# Substitutions in a nanobody against a SpoVT-AbrB domain-containing protein

The target was a SpoVT-AbrB domain-containing protein.

Target sequence: MSGDKKKKTKRTVKGQLVLKTFARTTKSESLGVYLQTAEESFLIRPAAGNPFMDNPLAALAGKFIEATGRKSDYVFFADSWKEIPEDEAR

Starting nanobody, numbered sequentially along the chain: QVQLVESGGGLVQPGGSLRLSCAASGRLFSLIMINWVRQPPGKGLEWVSGIMWSDDFDVYADSVEGRFTIIRDNDKKMVYLQMTSLKTEDTAVYYCAKDDVRSVRRSSRGLSEGQGTQVTVSS

Modelled complex:
Amino acid sequence: MSGDKKKKTKRTVKGQLVLKTFARTTKSESLGVYLQTAEESFLIRPAAGNPFMDNPLAALAGKFIEATGRKSDYVFFADSWKEIPEDEAR
Amino acid sequence: QVQLVESGGGLVQPGGSLRLSCAASGRLFSLIMINWVRQPPGKGLEWVSGIMWSDDFDVYADSVEGRFTIIRDNDKKMVYLQMTSLKTEDTAVYYCAKDDVRSVRRSSRGLSEGQGTQVTVSS
Repeated sequence: MSGDKKKKTKRTVKGQLVLKTFARTTKSESLGVYLQTAEESFLIRPAAGNPFMDNPLAALAGKFIEATGRKSDYVFFADSWKEIPEDEAR
Repeated sequence: QVQLVESGGGLVQPGGSLRLSCAASGRLFSLIMINWVRQPPGKGLEWVSGIMWSDDFDVYADSVEGRFTIIRDNDKKMVYLQMTSLKTEDTAVYYCAKDDVRSVRRSSRGLSEGQGTQVTVSS
């Protein structure tokens, strides 16, 4: 059995940040930040985490970003991000 | 409701090793991250590391990467922090905390339900 721990591969993604519900509910804790790319949509949050702070990407909802990080399941854990013009996100 | 209780702290010399435990009681859901945070004397909370409950994804603060390893045992409902090459700067009360990775909102106010576990690195 291999003792190696395989790290997820770092990726750069581009898309539009949107706020969407991720469960059928009236509570605000069901609201998530998604990145919509040309091919897919997934949850996104900072990888380095203060679990006591709101997701700061929510403040960029509607904007287009480029982010670098690793994806785990349906969640992209961003190490860094920057706002980009819409025509660069296509 | 999930309660998290920390243990395994102690006094160690610089360069030493220690393993902290985080015991969960209650139900953990998928897409939960268990995090270790610490509070050095006279300072605020500092995030240390996190591990997904249902996936092989872990992440570390730069200051501990290469020295600390976060480990998950789902069957025992345990998360561990294996600390090596300890430095005096690692002296802190260590807490574990759950985090719903999907949510915009922070998971809960304050620290975990436990009192934390003290780690003291001193010669």

All structures and binding effects described here were computed, not measured.

## Trial 1: p.Val104Ile

Binder Val104 hydrogen-bonded backbone to backbone with target Leu31 and Asn55 and lay against Leu31, Gly32 and Ala58. The isoleucine variant was predicted to keep about the affinity of the starting design, which remained the template. Ile104 retained those bonds and also reached target Leu19 and Val33, suggesting room for another methyl group but little reward.

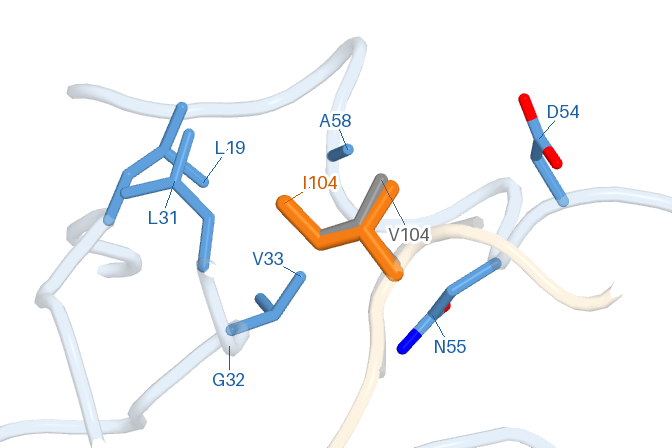
Binder p.Val104Ile (old side chain gray, new orange) among target Leu19, Leu31, Val33 and Asn55 (blue). Each close-up shows one of several predicted models, with close polar atoms joined by dashes; a bond that most other predictions lack is treated as absent in the text.

## Trial 2: p.Leu31Thr, p.Asp100Glu, p.Ser103Arg, p.Ser108Phe

Binder Leu31 touched target Tyr74, and Ser103 met target Phe22 and bonded to the Glu29 backbone. Binder Asp100 and Ser108 made only glancing contacts. The set was expected to lower affinity. Phe108 reached target Phe52, but the Tyr74 contact and Glu29 hydrogen bond disappeared, perhaps outweighing that gain.

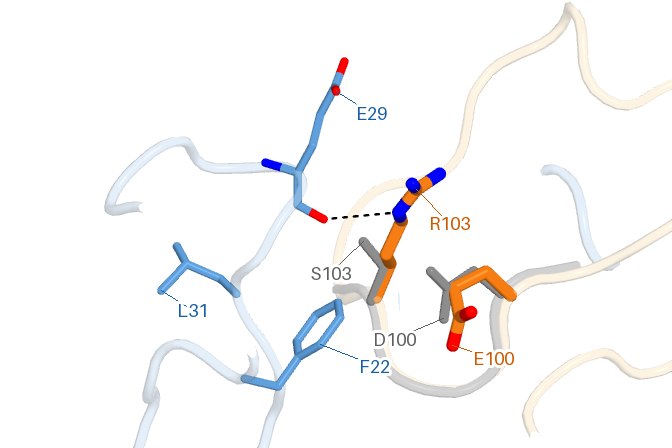
Binder p.Ser103Arg and p.Asp100Glu with target Phe22 and Glu29.

## Trial 3: p.Leu111Pro

Binder Leu111 rested on Phe52 in a target loop. Introducing proline raised predicted affinity, and this variant became the template. Pro111 touched the same ring, so the contacts offered no clear explanation; a change in binder loop conformation was one possibility.

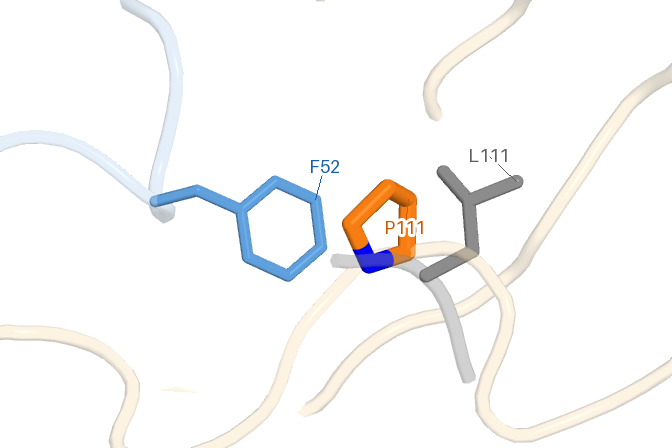
Binder p.Leu111Pro beside target Phe52.

## Trial 4: p.Asp55Tyr, p.Val59Thr, p.Arg102Trp, p.Arg109Leu

Binder Asp55 formed a salt bridge with target Lys8 and hydrogen bonds with Ser72 and Asp73. Val59 touched target Ala47, Arg102 lay on target Phe22 and Leu43, and Arg109 grazed target Phe52. If tested, the variant was expected to fall behind the template. Trp102 kept the arginine's partners, but Tyr55 merely leaned on target Asp73 and Tyr74, making the lost polar bonds a plausible cost.

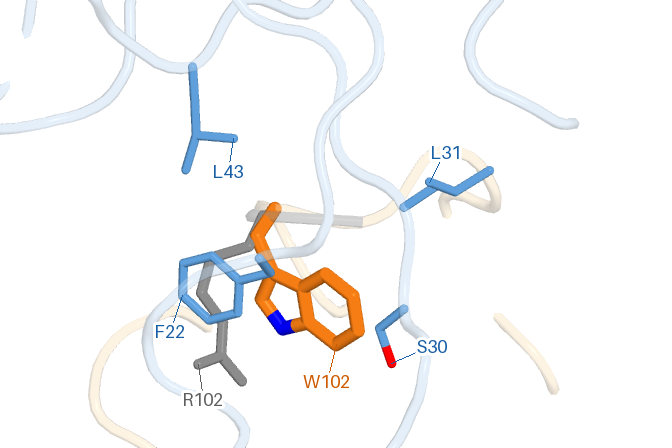
Binder p.Arg102Trp with target Phe22, Ser30 and Leu43.

## Trial 5: p.Met52Leu, p.Pro111Asn

Binder Met52 contacted target Phe77, and Pro111 target Phe52. In predicted standing, this pair roughly matched the template and was not adopted. Leu52 preserved the hydrophobic contact, whereas Asn111 had no lasting partner, suggesting that direct packing by residue 111 was dispensable.

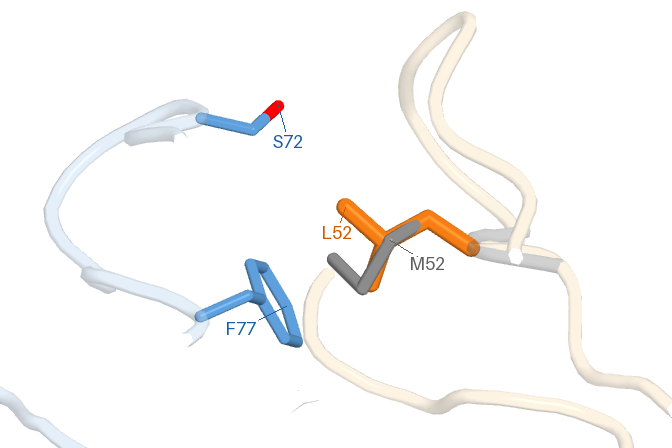
Binder p.Met52Leu near target Ser72 and Phe77.

## Trial 6: p.Asp55Met

Binder Asp55, the partner of target Lys8, Ser72 and Asp73, was replaced alone. The substitution impaired modelled binding. Met55 still lay against Ser72 and Asp73 but formed neither the salt bridge nor the hydrogen bonds, which apparently mattered in this template.

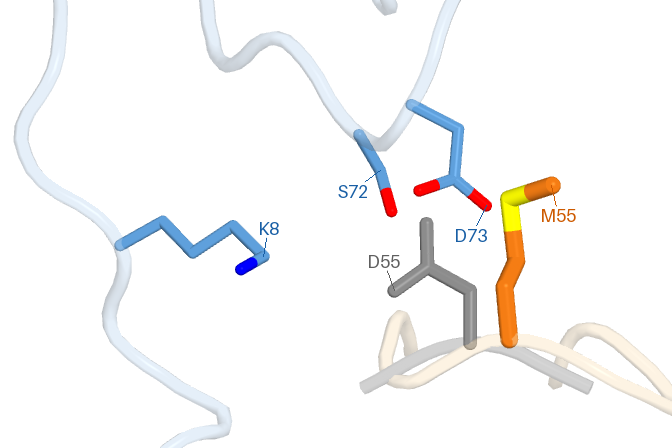
Binder p.Asp55Met with target Lys8, Ser72 and Asp73.

## Trial 7: p.Phe29Asp, p.Met33Arg, p.Val104Asp, p.Ser107Ala

Binder Phe29 had no regular partner, Met33 touched target Phe77, Val104 paired with target Leu31 and Asn55, and Ser107 bonded to the target's Pro51 backbone. The variant was predicted to lose much of its affinity. Arg33 approached the like-charged target Arg45, and residues 104 and 107 lost their backbone bonds. Repulsion and a carboxylate in a nonpolar site probably both contributed.

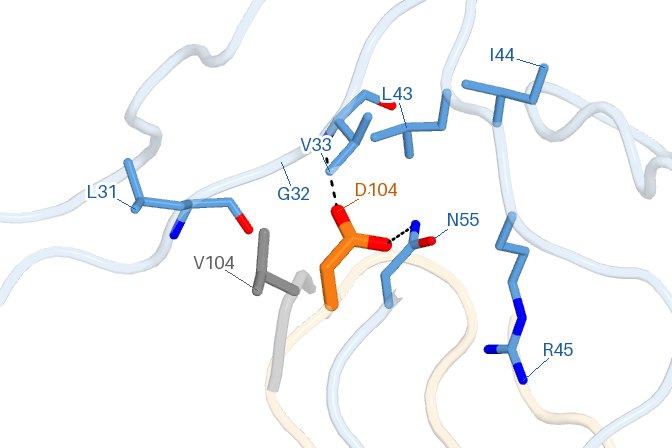
Binder p.Val104Asp near target Leu31, Gly32 and Asn55.

## Trial 8: p.Phe57Tyr, p.Asp99Phe, p.Arg102Lys, p.Arg105Ser

Binder Asp99 formed a salt bridge with target Arg45. Phe57 touched target Arg70 and Phe77, Arg102 met target Phe22 and Leu43, and Arg105 skimmed target Asp54. These substitutions were expected to lower affinity sharply. Tyr57 and Lys102 kept their predecessors' partners, while Phe99 lay against Arg45 without balancing its charge, the likeliest cause.

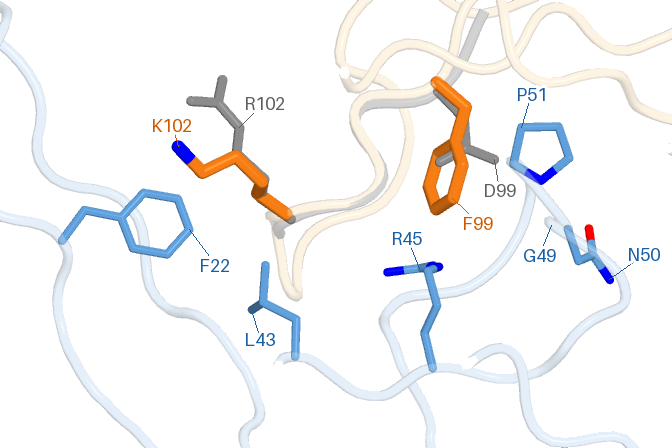
Binder p.Arg102Lys and p.Asp99Phe with target Phe22, Leu43, Arg45 and Pro51.

## Trial 9: p.Val101Leu, p.Arg102Val, p.Arg105His, p.Arg106Ile

Binder Val101 touched target Arg45 and Val75, Arg102 spanned target Phe22 and Leu43, and Arg105 was peripheral. Arg106 hydrogen-bonded to the target backbone at Asn50 and Met53. The prediction placed this variant far behind the template. Val102 no longer reached Leu43, and Ile106 could not make side-chain hydrogen bonds, so lost reach and polarity may both have counted.

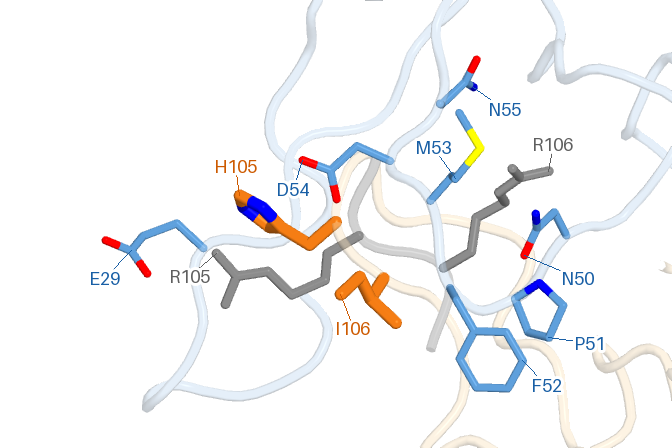
Binder p.Arg106Ile and p.Arg105His along target Asn50 to Asn55.

## Trial 10: p.Val101Tyr, p.Arg102Val

Binder Val101 sat against target strand residues Arg45 and Val75, and Arg102 against target Phe22 and Leu43. The pair greatly underperformed the template in computed binding. The binder shifted: Tyr101 lay along the target's Pro51 loop, and Val102 left Phe22 and bonded to the target's Val33 backbone. The tyrosine ring was probably too large for the valine's site.

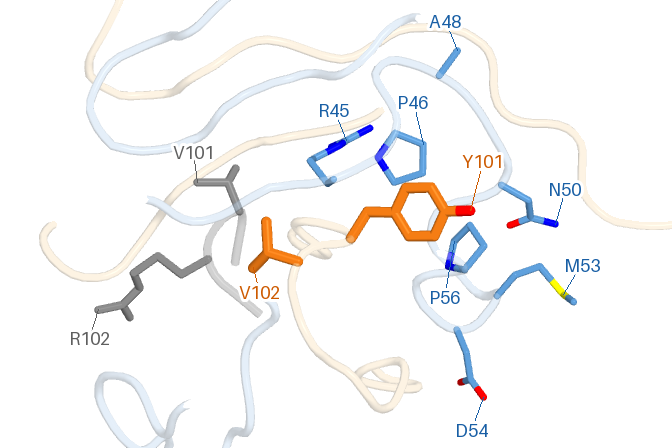
Binder p.Val101Tyr and p.Arg102Val near target Arg45, Pro46 and Asn50, with the old binder overlaid on the new pose.

## Trial 11: p.Asn35Phe, p.Asp100Tyr, p.Val101Phe, p.Ser107Phe

Binder Asn35 and Ser107 engaged target Pro51, Val101 met target Arg45 and Val75, and Asp100 brushed target Phe22 and Arg45. The four aromatics severely impaired predicted binding. No reliable bound arrangement emerged, so crowding was only a conjecture.

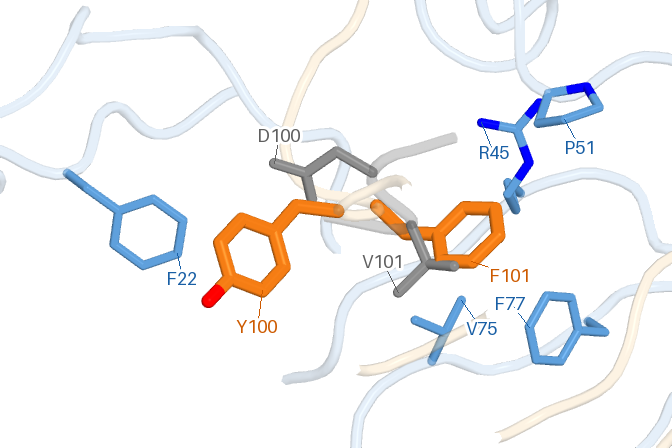
Binder p.Val101Phe and p.Asp100Tyr with target Phe22, Arg45 and Val75.

## Trial 12: p.Leu31Pro, p.Ser54Gly, p.Arg102Gly, p.Pro111Leu

Binder Leu31 grazed target Tyr74, Ser54 lacked a steady partner, Arg102 covered target Phe22 and Leu43, and Pro111 met target Phe52. The variant was predicted to lose affinity. Pro31 settled against target Tyr74 and Val75, but Gly102 had no side chain to pack. That loss and the reversal of p.Leu111Pro were both plausible causes.

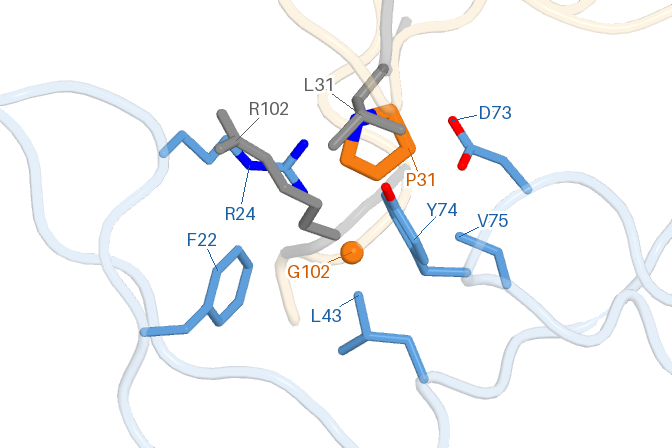
Binder p.Arg102Gly and p.Leu31Pro with target Phe22, Leu43 and Tyr74.

## Trial 13: p.Met33Ile, p.Asp55Lys

Binder Met33 touched target Phe77, and Asp55 paired with target Lys8. The substitutions were expected to reduce affinity greatly. Ile33 retained Phe77, but Lys55 lost the aspartate's polar bonds and touched only target Asp73. A positive charge probably suited the target's lysine-rich N-terminus poorly.

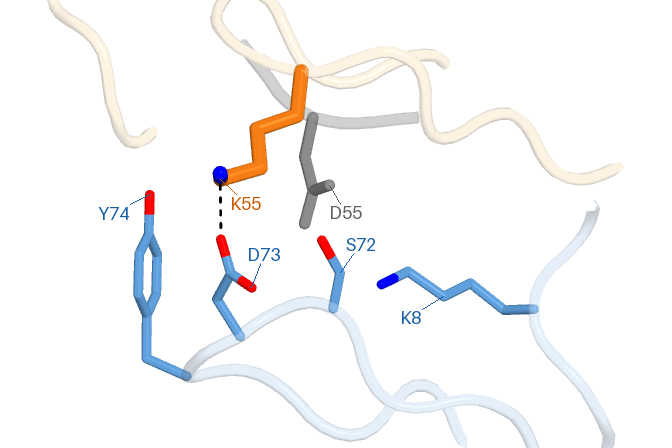
Binder p.Asp55Lys near target Lys8, Ser72 and Asp73.

## Trial 14: p.Arg102Glu, p.Ser103Gly, p.Val104Pro, p.Pro111Leu

Binder Arg102 and Ser103 touched target Phe22, Val104 bonded to target Leu31 and Asn55, and Pro111 met target Phe52. Introducing the set cut predicted affinity steeply. The complex was too uncertain to assign contacts, although proline lacks an amide hydrogen and could have disrupted backbone pairing at position 104.

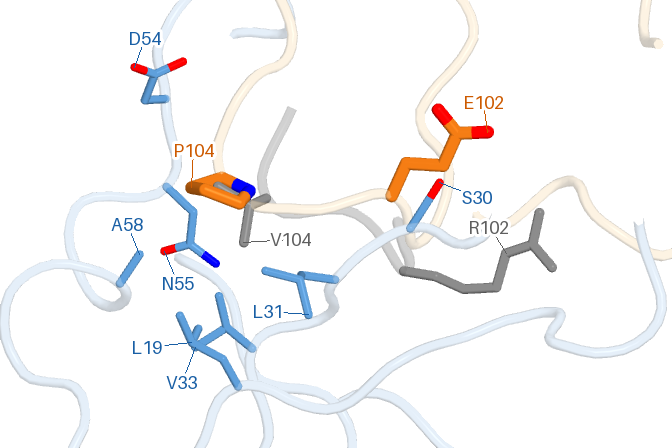
Binder p.Val104Pro and p.Arg102Glu with target Leu31, Val33 and Asn55.

## Trial 15: p.Leu31Trp, p.Asp56Tyr, p.Arg106Lys, p.Gly110His

Binder Leu31, Asp56 and Gly110 only brushed target Tyr74, Lys8 and Phe52, respectively, while Arg106 bonded to target Asn50 and Met53. If tested, this variant was expected to come out ahead, and it became the template. Trp31 lay against Tyr74, Tyr56 reached target Asp4, Lys5 and Lys6, and Lys106 ran along target Pro51 to Met53. Added aromatic surface may have helped, though no substitution was isolated.

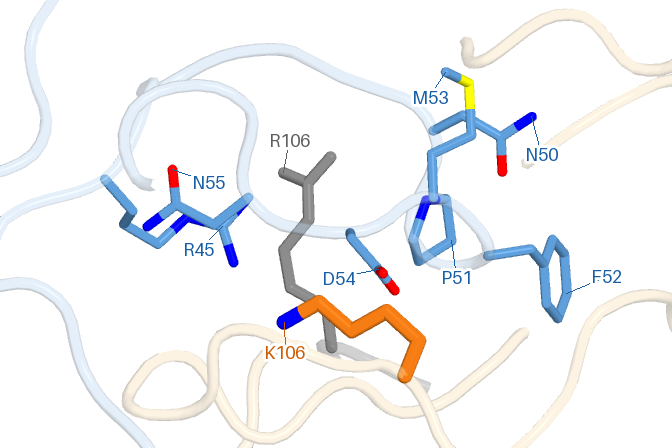
Binder p.Arg106Lys with target Arg45, Pro51, Phe52 and Met53.

## Trial 16: p.Asp55Met, p.Asp58Trp

Binder Asp55 still bridged to target Lys8, and Asp58 bonded through its backbone to target Arg70. The pair improved modelled binding and was carried forward. Trp58 kept that bond, lay against target Met1, Gly3 and Lys5 to Lys7, and hydrogen-bonded to Gly3. Met55 covered target Ser72 to Val75. Because p.Asp55Met alone had been unfavorable earlier, the gain probably depended on Trp58 or the changed surroundings.

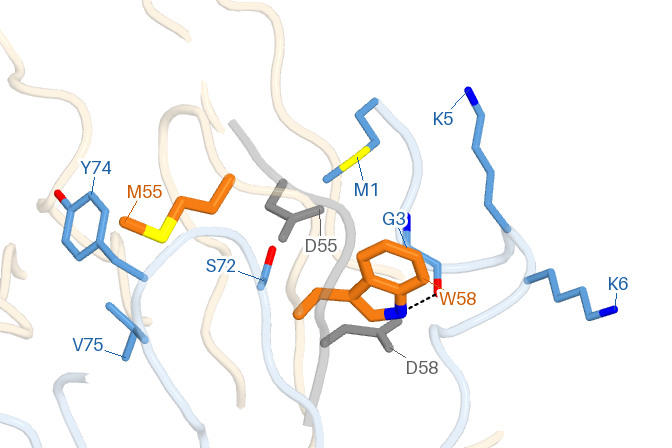
Binder p.Asp55Met and p.Asp58Trp with target Met1, Gly3, Lys6 and Tyr74.

## Trial 17: p.Phe29Asp, p.Met55Asp, p.Lys106Arg, p.Pro111Leu

Binder Phe29 had no lasting contact, Met55 covered target Ser72 to Val75, and Lys106 and Pro111 shared target Phe52. In predicted standing, the set fell far below the template. Asp55 regained hydrogen bonds but no salt bridge, and binder Ile51 and Trp58 lost target Met1. Asp29 might also have unsettled its own loop, but the effects could not be separated.

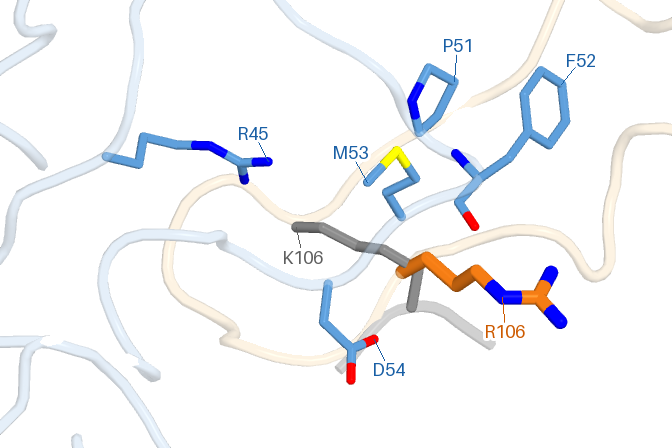
Binder p.Lys106Arg near target Arg45, Pro51 and Met53.

## The resulting design

The best design came from trial 16 and was predicted to bind far better than the start, with a confidently modelled interface. It carried p.Leu31Trp, p.Asp55Met, p.Asp56Tyr, p.Asp58Trp, p.Arg106Lys, p.Gly110His and p.Leu111Pro.

Final sequence: QVQLVESGGGLVQPGGSLRLSCAASGRLFSWIMINWVRQPPGKGLEWVSGIMWSMYFWVYADSVEGRFTIIRDNDKKMVYLQMTSLKTEDTAVYYCAKDDVRSVRKSSRHPSEGQGTQVTVSS

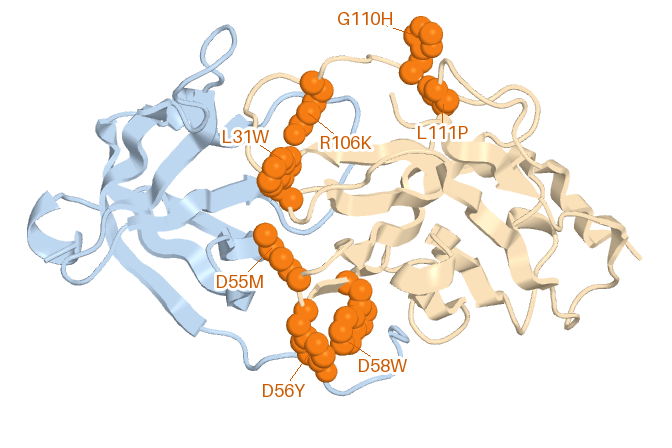
The final complex, with the target pale blue, the binder pale orange and the substituted side chains as orange spheres.

## What the predictions favored

The favored binder surrounded target Pro51 and Phe52 with nonpolar residues, including its Val37, Leu45 and Ala97, and covered target Phe77 with its Met33, Met52 and Phe57. Its long binding loop offered an acid at 99 for target Arg45, a compact side chain at 101 and a long one at 102 for target Phe22 and Leu43. Valine or isoleucine at 104 preserved backbone pairing, lysine or arginine served at 106, and proline was preferred to leucine at 111.

Aromatics at binder positions 56 and 58 accompanied predicted gains and engaged the target's N-terminal tail. Position 55 depended on context: aspartate was preferred at first, and methionine was retained only alongside those aromatics.

Although the evidence came from combined substitutions, the predictions argued against aromatic bulk at binder position 101, short side chains at 102, aspartate or proline at 104, positive charge at 33 or 55, aspartate at 29, and removal of the acid at 99.